Nanobody variants against a bacterial RelE/StbE family toxin

The target is a bacterial type II toxin-antitoxin system mRNA interferase toxin of the RelE/StbE family.

Target sequence: MAAYRVVLTPAAERQLAKMPHQAREMVAAVLVALGTNPRPTGCIKLSGTEDLWRIRVRQYRVIYQILDAELIVTIVKVGDRKDVYR

Starting nanobody, numbered sequentially rather than by an antibody scheme: QVQLVESGGGLVQTGGSLRLSCAASGRTDIVILMGWFRQAPGKEREFVSSILRSNGKTFYANSVKGRFTISRDNAKNTVYLQMNSLKAEDTAVYYCAAMRLSRIRVDSADAYNYWGQGTQVTVSS

Structure prediction before any mutation:
């Protein structure tokens, strides 16, 4: 199955490590799915950005970049809605 | 931090079935995917199947779809690979593998952090 490679920035890794275990598992499932389809239902492209996208997982937001030519998805930030845009 | 122990390999005739098991121990809470790779003599290790720990979503190599079924028992931290309709090209050492949340590519060996020692599956005519 052709798939994007999903990589996390150090910031995204730290943010995931702070999450409650159940929330981290739910986010992990979404990140794996992005490797198969980086533009799933519910994703939005962020305005004024360099190819940044957002998807919701419960109260959390995942901010990511899609590089179609390289087949890479980079997870830039993960966090609660109030924290992720800072 | 995670140890993986495979079992269930053996010798079987073409068209037969085998069931592999892989039990995980240690820091199993950090594992997001568990699955199987295989390596035949003189070939690269190739992806067979994996299963997501959280929701049970499965992934299969095209060469095994419809013949192999991966399943899990989270209470036992164990995954199973039911291999049906076995063919000579299925002969290989089968390795259990586990991935933590860092670099995700379901079908790439280098994304998996923990490995078992392997179990031989031999399919004869």
């Amino acid at each position: 199955m052709a798939a994007y490679r999903v990589v996390l920035t150090p910031a995204a890794e730290r943010q995931l490590a702070k999450m409650p275990h159940q929330a981290r598992e739910m986010v992990a499932a979404v990140l794996v799915a992005l490797g198969t389809n980086p533009r799933p239902t519910g994703c939005i492209k962020l305005s004024g950005t360099e190819d940044l996208w957002r998807i919701r997982v419960r109260q959390y937001r995942v901010i990511y970049q899609i590089l179609d030519a390289e087949l890479i998805v980079t997870i830039v930030k993960v966090g609660d809605r109030k924290d992720v845009y800072r | 931090q995670v140890q993986l122990v495979e079992s269930g390999g053996g010798l079987v005739q073409t068209g037969g079935s085998l069931r592999l098991s892989c039990a995980a121990s240690g820091r199993t809470d950090i594992v997001i995917l568990m699955g199987w790779f295989r390596q035949a003599p003189g070939k690269e290790r190739e992806f067979v199947s994996s299963i997501l720990r959280s929701n049970g979503k499965t992934f299969y190599a095209n060469s095994v779809k419809g013949r192999f079924t991966i399943s899990r028992d989270n209470a036992k931290n164990t995954v199973y690979l039911q291999m049906n309709s076995l063919k000579a090209e299925d002969t290989a050492v089968y390795y259990c593998a586990a991935m933590r949340l860092s670099r995700i590519r379901v079908d790439s060996a280098d994304a998996y952090n923990y490995w078992g020692q392997g179990t031989q599956v031999t399919v004869s005519s």

All structures here are models, and every effect on binding is computed from them rather than measured.

1. Leu101Phe changes a CDR3 leucine that rests against the target's helical residues Leu16 and Ala28. The mutant is predicted to be strongly deleterious, so the starting design remains the parent. No reliable bound pose emerges. Phenylalanine is also hydrophobic, but its rigid ring may fit this site less well.

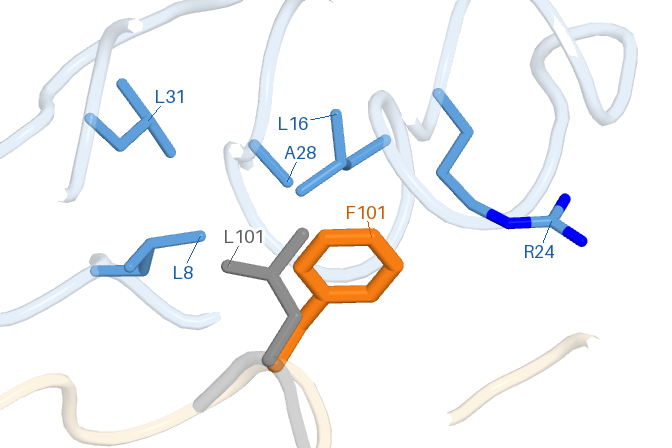
Leu101Phe near target Leu8, Leu16, Arg24, Ala28 and Leu31, with the old side chain gray, the new one orange and target residues blue, as in all close-ups. Only one of the repeated predictions is pictured each time, with dashes for its possible hydrogen bonds; only those that persist from model to model count as bonds in the text.

2. Leu33Lys alters a CDR1 residue that only grazes the target's Val32. The modelled interaction gets much weaker, and the change is dropped. The complex has no dependable pose. A charge beside a nonpolar patch could be costly, or the leucine may support the nanobody's own loops.

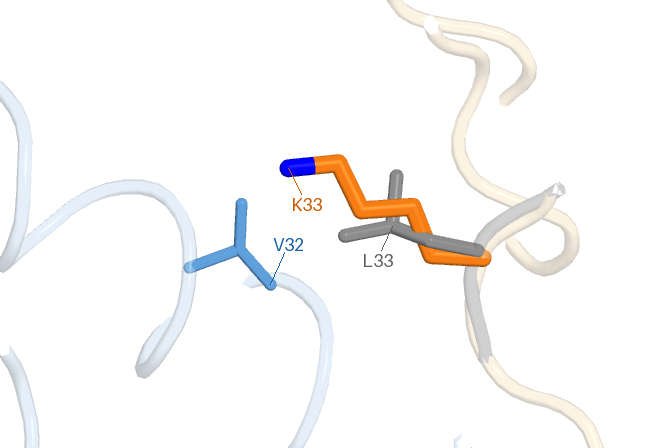
Leu33Lys laid onto the parent's pose, beside target Val32.

3. Ser102Val and Arg103Leu come together in CDR3. The serine brushes the target's Val7, Leu8 and Glu13, and the arginine lies against Val7. The pair is predicted to be highly deleterious and is discarded. With no trustworthy pose and neither change tested alone, the cause is open, but extra hydrophobicity here is not enough to help.

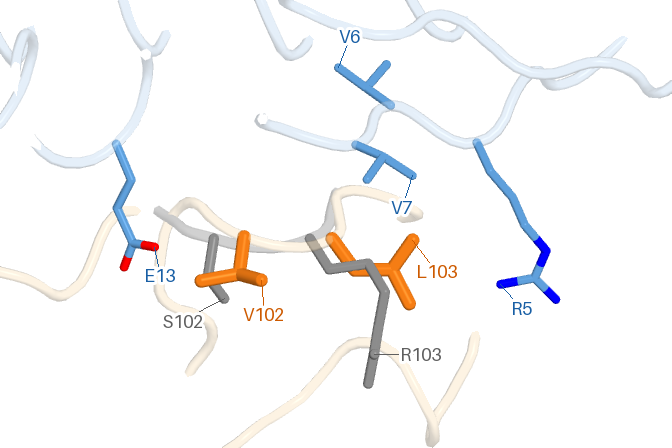
Ser102Val and Arg103Leu with target Arg5, Val6, Val7 and Glu13.

4. Leu33Glu is combined with Ile104Val. Leu33 lightly touches the target's Val32. Ile104, in CDR3, makes a backbone-to-backbone hydrogen bond with the target's strand at Val6, while its side chain nestles against Val6, Leu31 and Val32. The modelled interaction weakens sharply and the parent stays. The binding mode is unresolved. Either a charge near Val32 or the loss of a methyl group between strand and helix could be responsible.

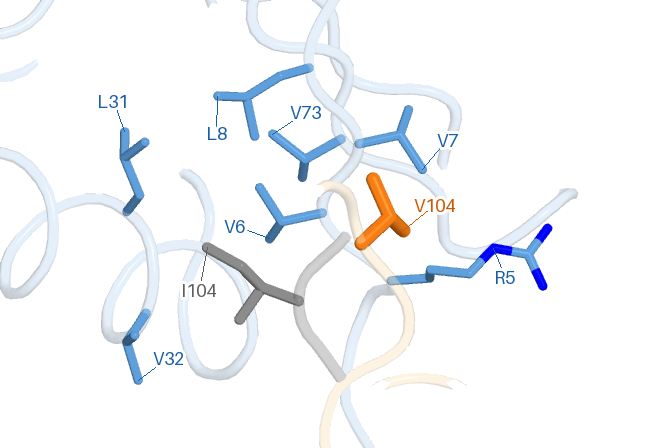
Ile104Val laid onto the parent's pose, among target Arg5, Val6, Val7, Leu8, Leu31, Val32 and Val73.

5. Phe59Ile accompanies Ile104Val in this mutant. Phe59, in CDR2, leans on the target's Val32, which Ile104 also contacts along with Val6 and Leu31. The predicted effect is strongly deleterious, and neither change is kept. No convincing pose is found. Both side chains shrink, which may leave Val32 poorly covered, though their effects cannot be separated.

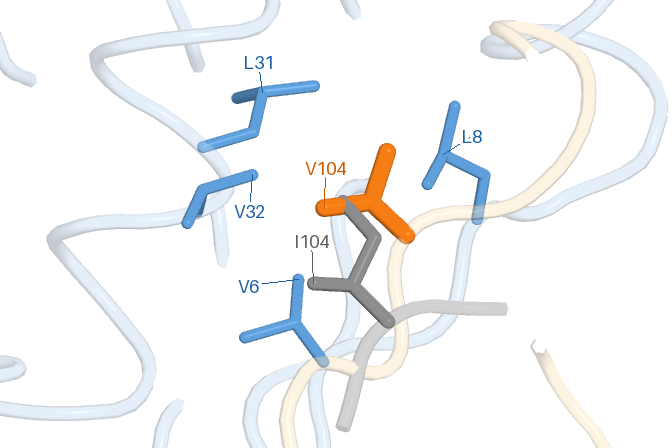
Ile104Val with target Val6, Leu8, Leu31 and Val32.

6. Ser102Gly removes a CDR3 side chain that has only faint contact with the target's Val7, Leu8 and Glu13. The change is predicted to be beneficial, and this mutant becomes the parent. Gly102 just reaches the target's Val6 and Leu8, so added packing does not explain the gain. Glycine may let the loop adopt a backbone shape better suited to the target's strand.

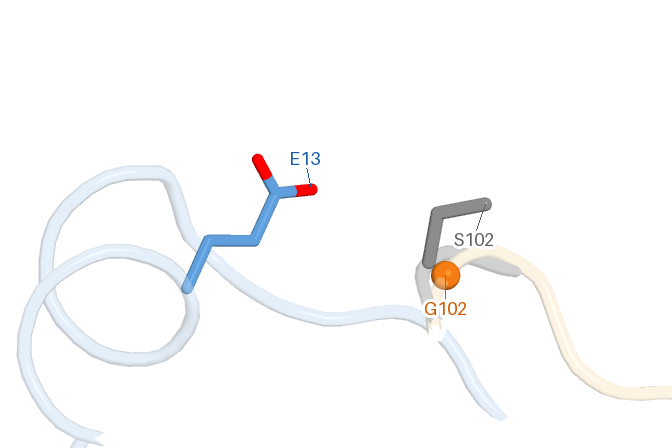
Ser102Gly near target Glu13.

7. Leu101Phe is tried again, now next to Gly102. In this parent the leucine meets the target's Leu16, Arg24 and Ala28. The modelled interaction becomes far weaker, so leucine stays. The ring keeps those partners and adds the target's Leu8 and Leu31. The nanobody's Gly102 also gains a backbone hydrogen bond to Leu8, and Ile104 comes to rest against that same residue. These contacts do not account for the loss, although the ring may be accommodated only with strain. More contact need not mean better predicted binding.

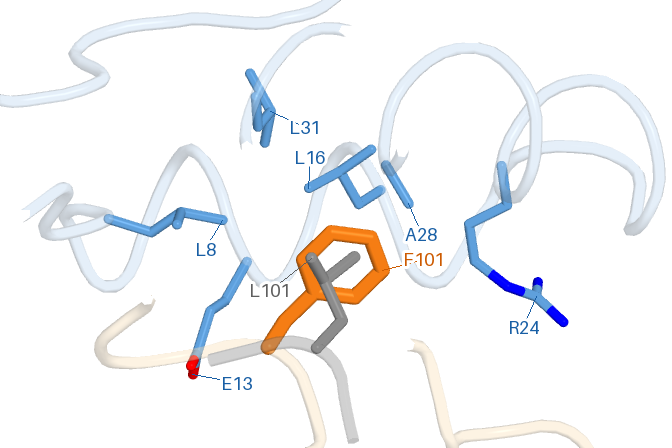
Leu101Phe among target Leu8, Glu13, Leu16, Arg24, Ala28 and Leu31.

8. Ile104Phe replaces the isoleucine that hydrogen-bonds through its backbone to the target's Val6 and sits against Val6, Leu31 and Val32. A strongly deleterious effect is predicted, and the parent is unchanged. The mutant has no well-defined pose. The space between the target's strand and helix probably suits a compact branched side chain better than an aromatic ring.

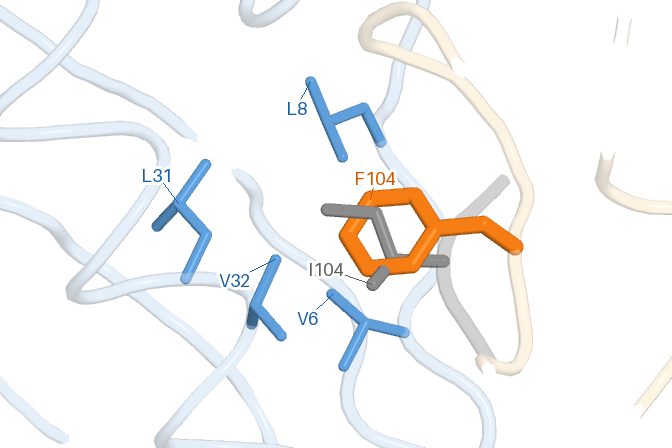
Ile104Phe with target Val6, Leu8, Leu31 and Val32.

9. Arg103Thr and Ser108Ala both lie in CDR3. In this parent Arg103 only skims the target's Val6, and Ser108 has no consistent partner. The modelled interaction gets much stronger, and both changes pass into the new parent. Thr103 lies against the target's Arg5 and Val7, Ala108 grazes Arg5, and the nanobody's Asp110 gains a salt bridge to Arg5. Threonine favors an extended backbone, and removing a positive charge may make Arg5 easier to approach. The credit belongs to the pair.

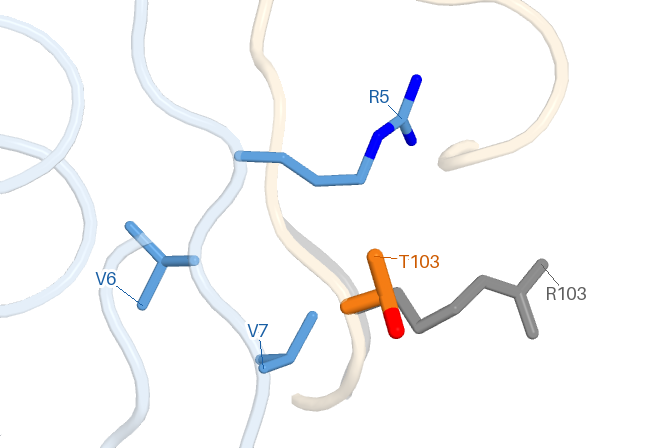
Arg103Thr beside target Arg5, Val6 and Val7.

10. Leu52Phe enlarges a CDR2 residue that contacts the target's Ala29 and Val32, while Leu101Val shortens the residue facing Leu16, Arg24 and Ala28. Together they are predicted to be highly deleterious, and both are set aside. The model yields no reliable placement. The ring might crowd the target's helix, the valine might fall short of its partners, or both.

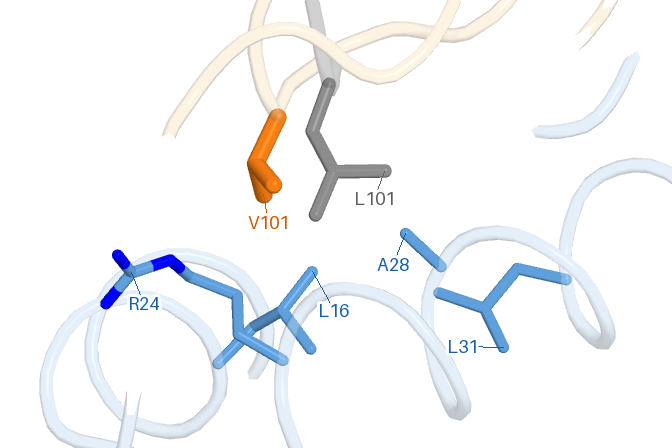
Leu101Val with target Leu16, Arg24, Ala28 and Leu31.

11. Thr103Gly strips away the side chain resting on the target's Arg5 and Val7. The modelled interaction gets weaker, and threonine is retained. Gly103 makes only glancing contact with the target's Val6 and Leu8. This single change shows that threonine contributes more than the absence of arginine, probably through its packing and its preference for strand geometry.

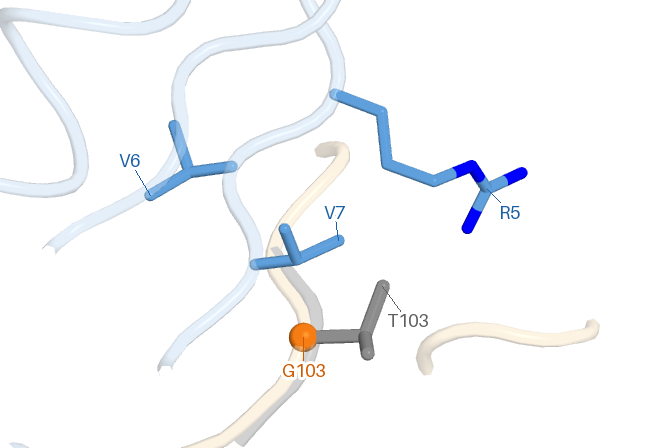
Thr103Gly beside target Arg5, Val6 and Val7.

12. Gly102Asn and Ala108Tyr add bulk at CDR3 positions in light contact with the target, Gly102 at Val6 and Leu8, and Ala108 at Arg5. The mutant is predicted to be strongly deleterious and is not carried forward. Its pose is uncertain. Asparagine may undo the backbone freedom of glycine, or tyrosine may disturb the arrangement around Arg5.

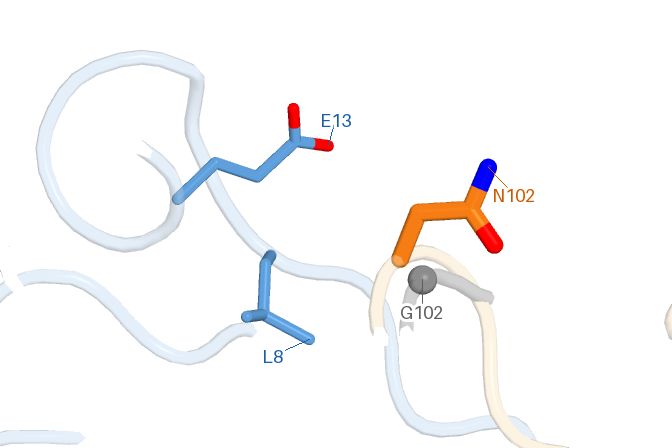
Gly102Asn near target Leu8 and Glu13.

13. Asp107Asn neutralizes a CDR3 residue with no persistent target contact. The change is predicted to be neutral, and the parent keeps its aspartate. Asn107 brushes the target's Met1. The target's Arg5 loses both its salt bridge with the nanobody's Asp110 and its closeness to the nanobody's like-charged Arg105. The lost attraction and the relieved repulsion may roughly cancel.

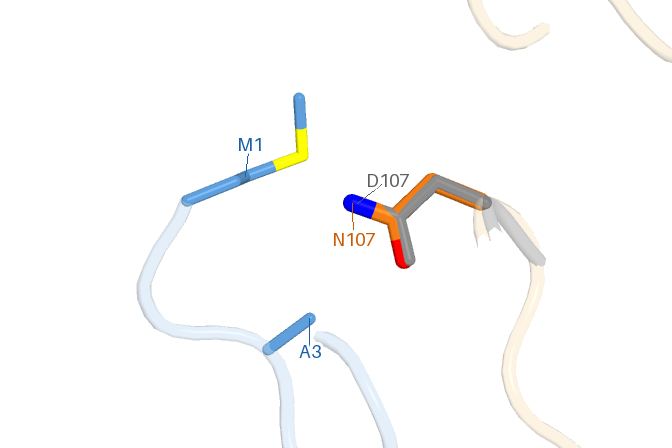
Asp107Asn near target Met1 and Ala3.

14. Ile104Leu is paired with Ala108Arg. Ile104 holds the backbone bond to the target's Val6 and contacts Leu31 and Val32, while Ala108 just touches Arg5. The modelled interaction is much weaker, so the parent stands. No credible pose results. Leucine branches at a different carbon from isoleucine, and the new arginine could repel Arg5, so either might be at fault.

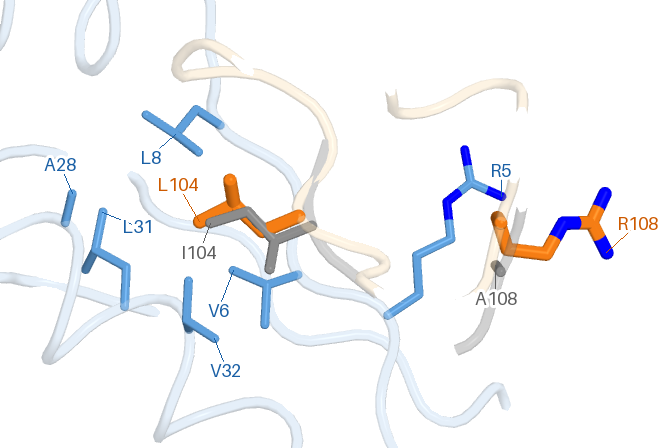
Ile104Leu and Ala108Arg with target Arg5, Val6, Leu8, Ala28, Leu31 and Val32.

15. Leu52Val trims the CDR2 side chain lying against the target's Ala29 and Val32. The modelled interaction gets stronger, making this mutant the parent. Val52 keeps both partners, and the nanobody's Phe59 now also rests on the target's Met1. A shorter side chain may let CDR2 settle more comfortably on the helix.

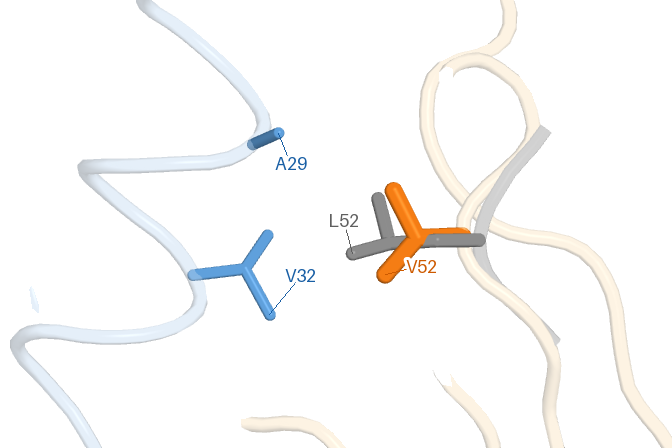
Leu52Val against target Ala29 and Val32.

16. Asp29Leu joins Ile104Val. Asp29, in CDR1, grazes the target's His21, and Ile104 contacts Leu31 and Val32 while bonding to the Val6 backbone. The combination is predicted to be strongly deleterious and is dropped. Leu29 makes fuller contact with His21. Val104 keeps the backbone bond and Val32 but loses Leu31, and the nanobody's Leu101 loses the target's Arg24. Valine may be too short to fill the site, though it is never tested alone.

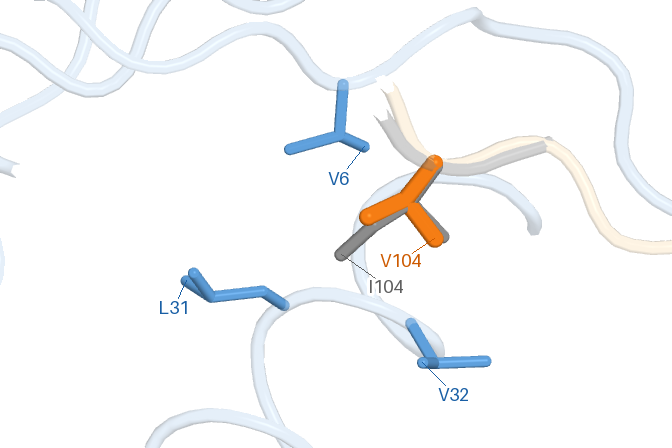
Ile104Val with target Val6, Leu31 and Val32.

17. Ile104Leu now appears by itself, at the residue that pairs with the target's Val6 backbone and meets Leu31 and Val32. The modelled interaction weakens greatly, and isoleucine stays. The mutant finds no dependable pose. As these side chains are isomers, shape is the likely issue: isoleucine's branch next to the backbone may both fit the site and favor the extended conformation needed for strand pairing.

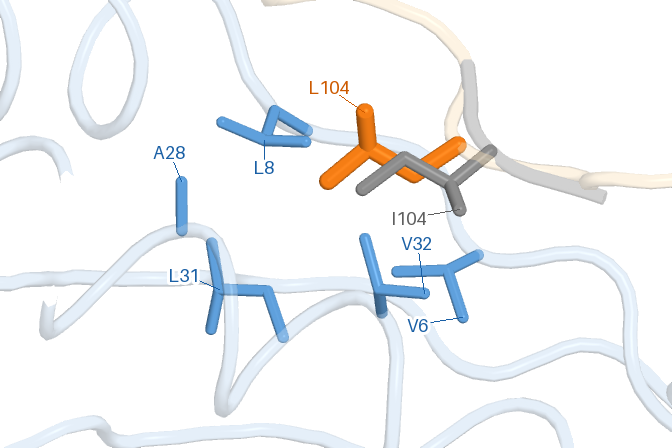
Ile104Leu among target Val6, Leu8, Ala28, Leu31 and Val32.

18. Arg105Gln and Ala111Thr are made in CDR3. Arg105 lies against the target's Arg5, bringing like charges together, and Ala111 has no regular target contact. The pair is predicted to be beneficial and forms the new parent. Gln105 still rests on Arg5 and now hydrogen-bonds to it, while Thr111 touches it lightly. Exchanging repulsion for a hydrogen bond is a plausible reason, although the two changes are not separated.

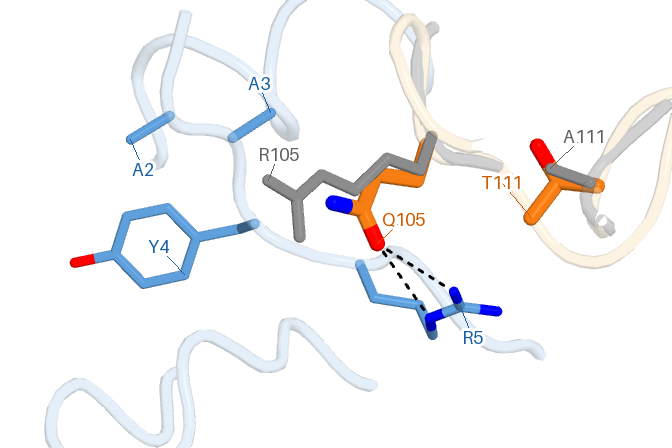
Arg105Gln and Ala111Thr near target Ala2, Ala3, Tyr4 and Arg5.

19. Gly102Asp and Ile104Lys introduce charges into CDR3. Gly102 skims the target's Val6 and Leu8, and Ile104 bonds to the Val6 backbone while contacting Leu31 and Val32. The predicted outcome is highly deleterious, and the parent is kept. No reliable pose is obtained. Lysine would put a charge among hydrophobic side chains, and aspartate might restrict the loop or repel the target's nearby Glu13.

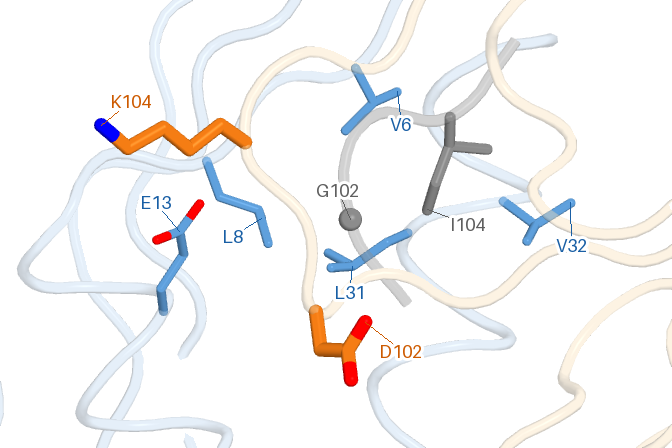
Ile104Lys and Gly102Asp laid onto the parent's pose, with target Val6, Leu8, Glu13, Leu31 and Val32.

The best design overall is mutant 18, which carries Leu52Val, Ser102Gly, Arg103Thr, Arg105Gln, Ser108Ala and Ala111Thr. Its modelled interaction is much stronger than that of the starting nanobody, and its interface is predicted with confidence.

Final sequence: QVQLVESGGGLVQTGGSLRLSCAASGRTDIVILMGWFRQAPGKEREFVSSIVRSNGKTFYANSVKGRFTISRDNAKNTVYLQMNSLKAEDTAVYYCAAMRLGTIQVDAADTYNYWGQGTQVTVSS

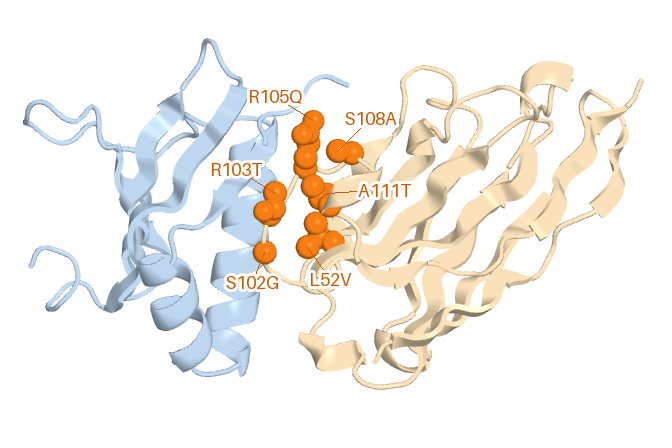
The whole final complex, with the target pale blue, the nanobody pale orange and the side chains that differ from the start shown as orange spheres.

The predictions favor a binder that runs CDR3 along the target's Arg5 to Leu8 strand and covers the neighboring helical surface with well-fitted hydrophobic side chains. The nanobody's Ile104 links the two, bonding to the Val6 backbone and contacting Leu31 and Val32. Leu101 covers the target's Leu16, Arg24 and Ala28. Between these nanobody residues, glycine is preferred at 102 and threonine at 103.

Around the target's Arg5, the models favor neutral polar or acidic partners, with Gln105 supplying a hydrogen bond and Asp110 a salt bridge. On the helix, the nanobody's Ile32 meets Ala28, compact Val52 meets Ala29, and Arg53 forms a salt bridge with Glu25. Phe59 spans the target's Met1, Val32 and Thr36. Of these helix contacts, only position 52 is varied alone.

The clearest things to avoid in the nanobody are phenylalanine at 101 or 104, leucine at 104 and lysine at 33, each predicted to be strongly deleterious alone, and glycine at 103, which costs less. Valine at 104, larger residues at 102 or 108, and positive charge near the target's Arg5 also look unfavorable, though that evidence comes from combined changes.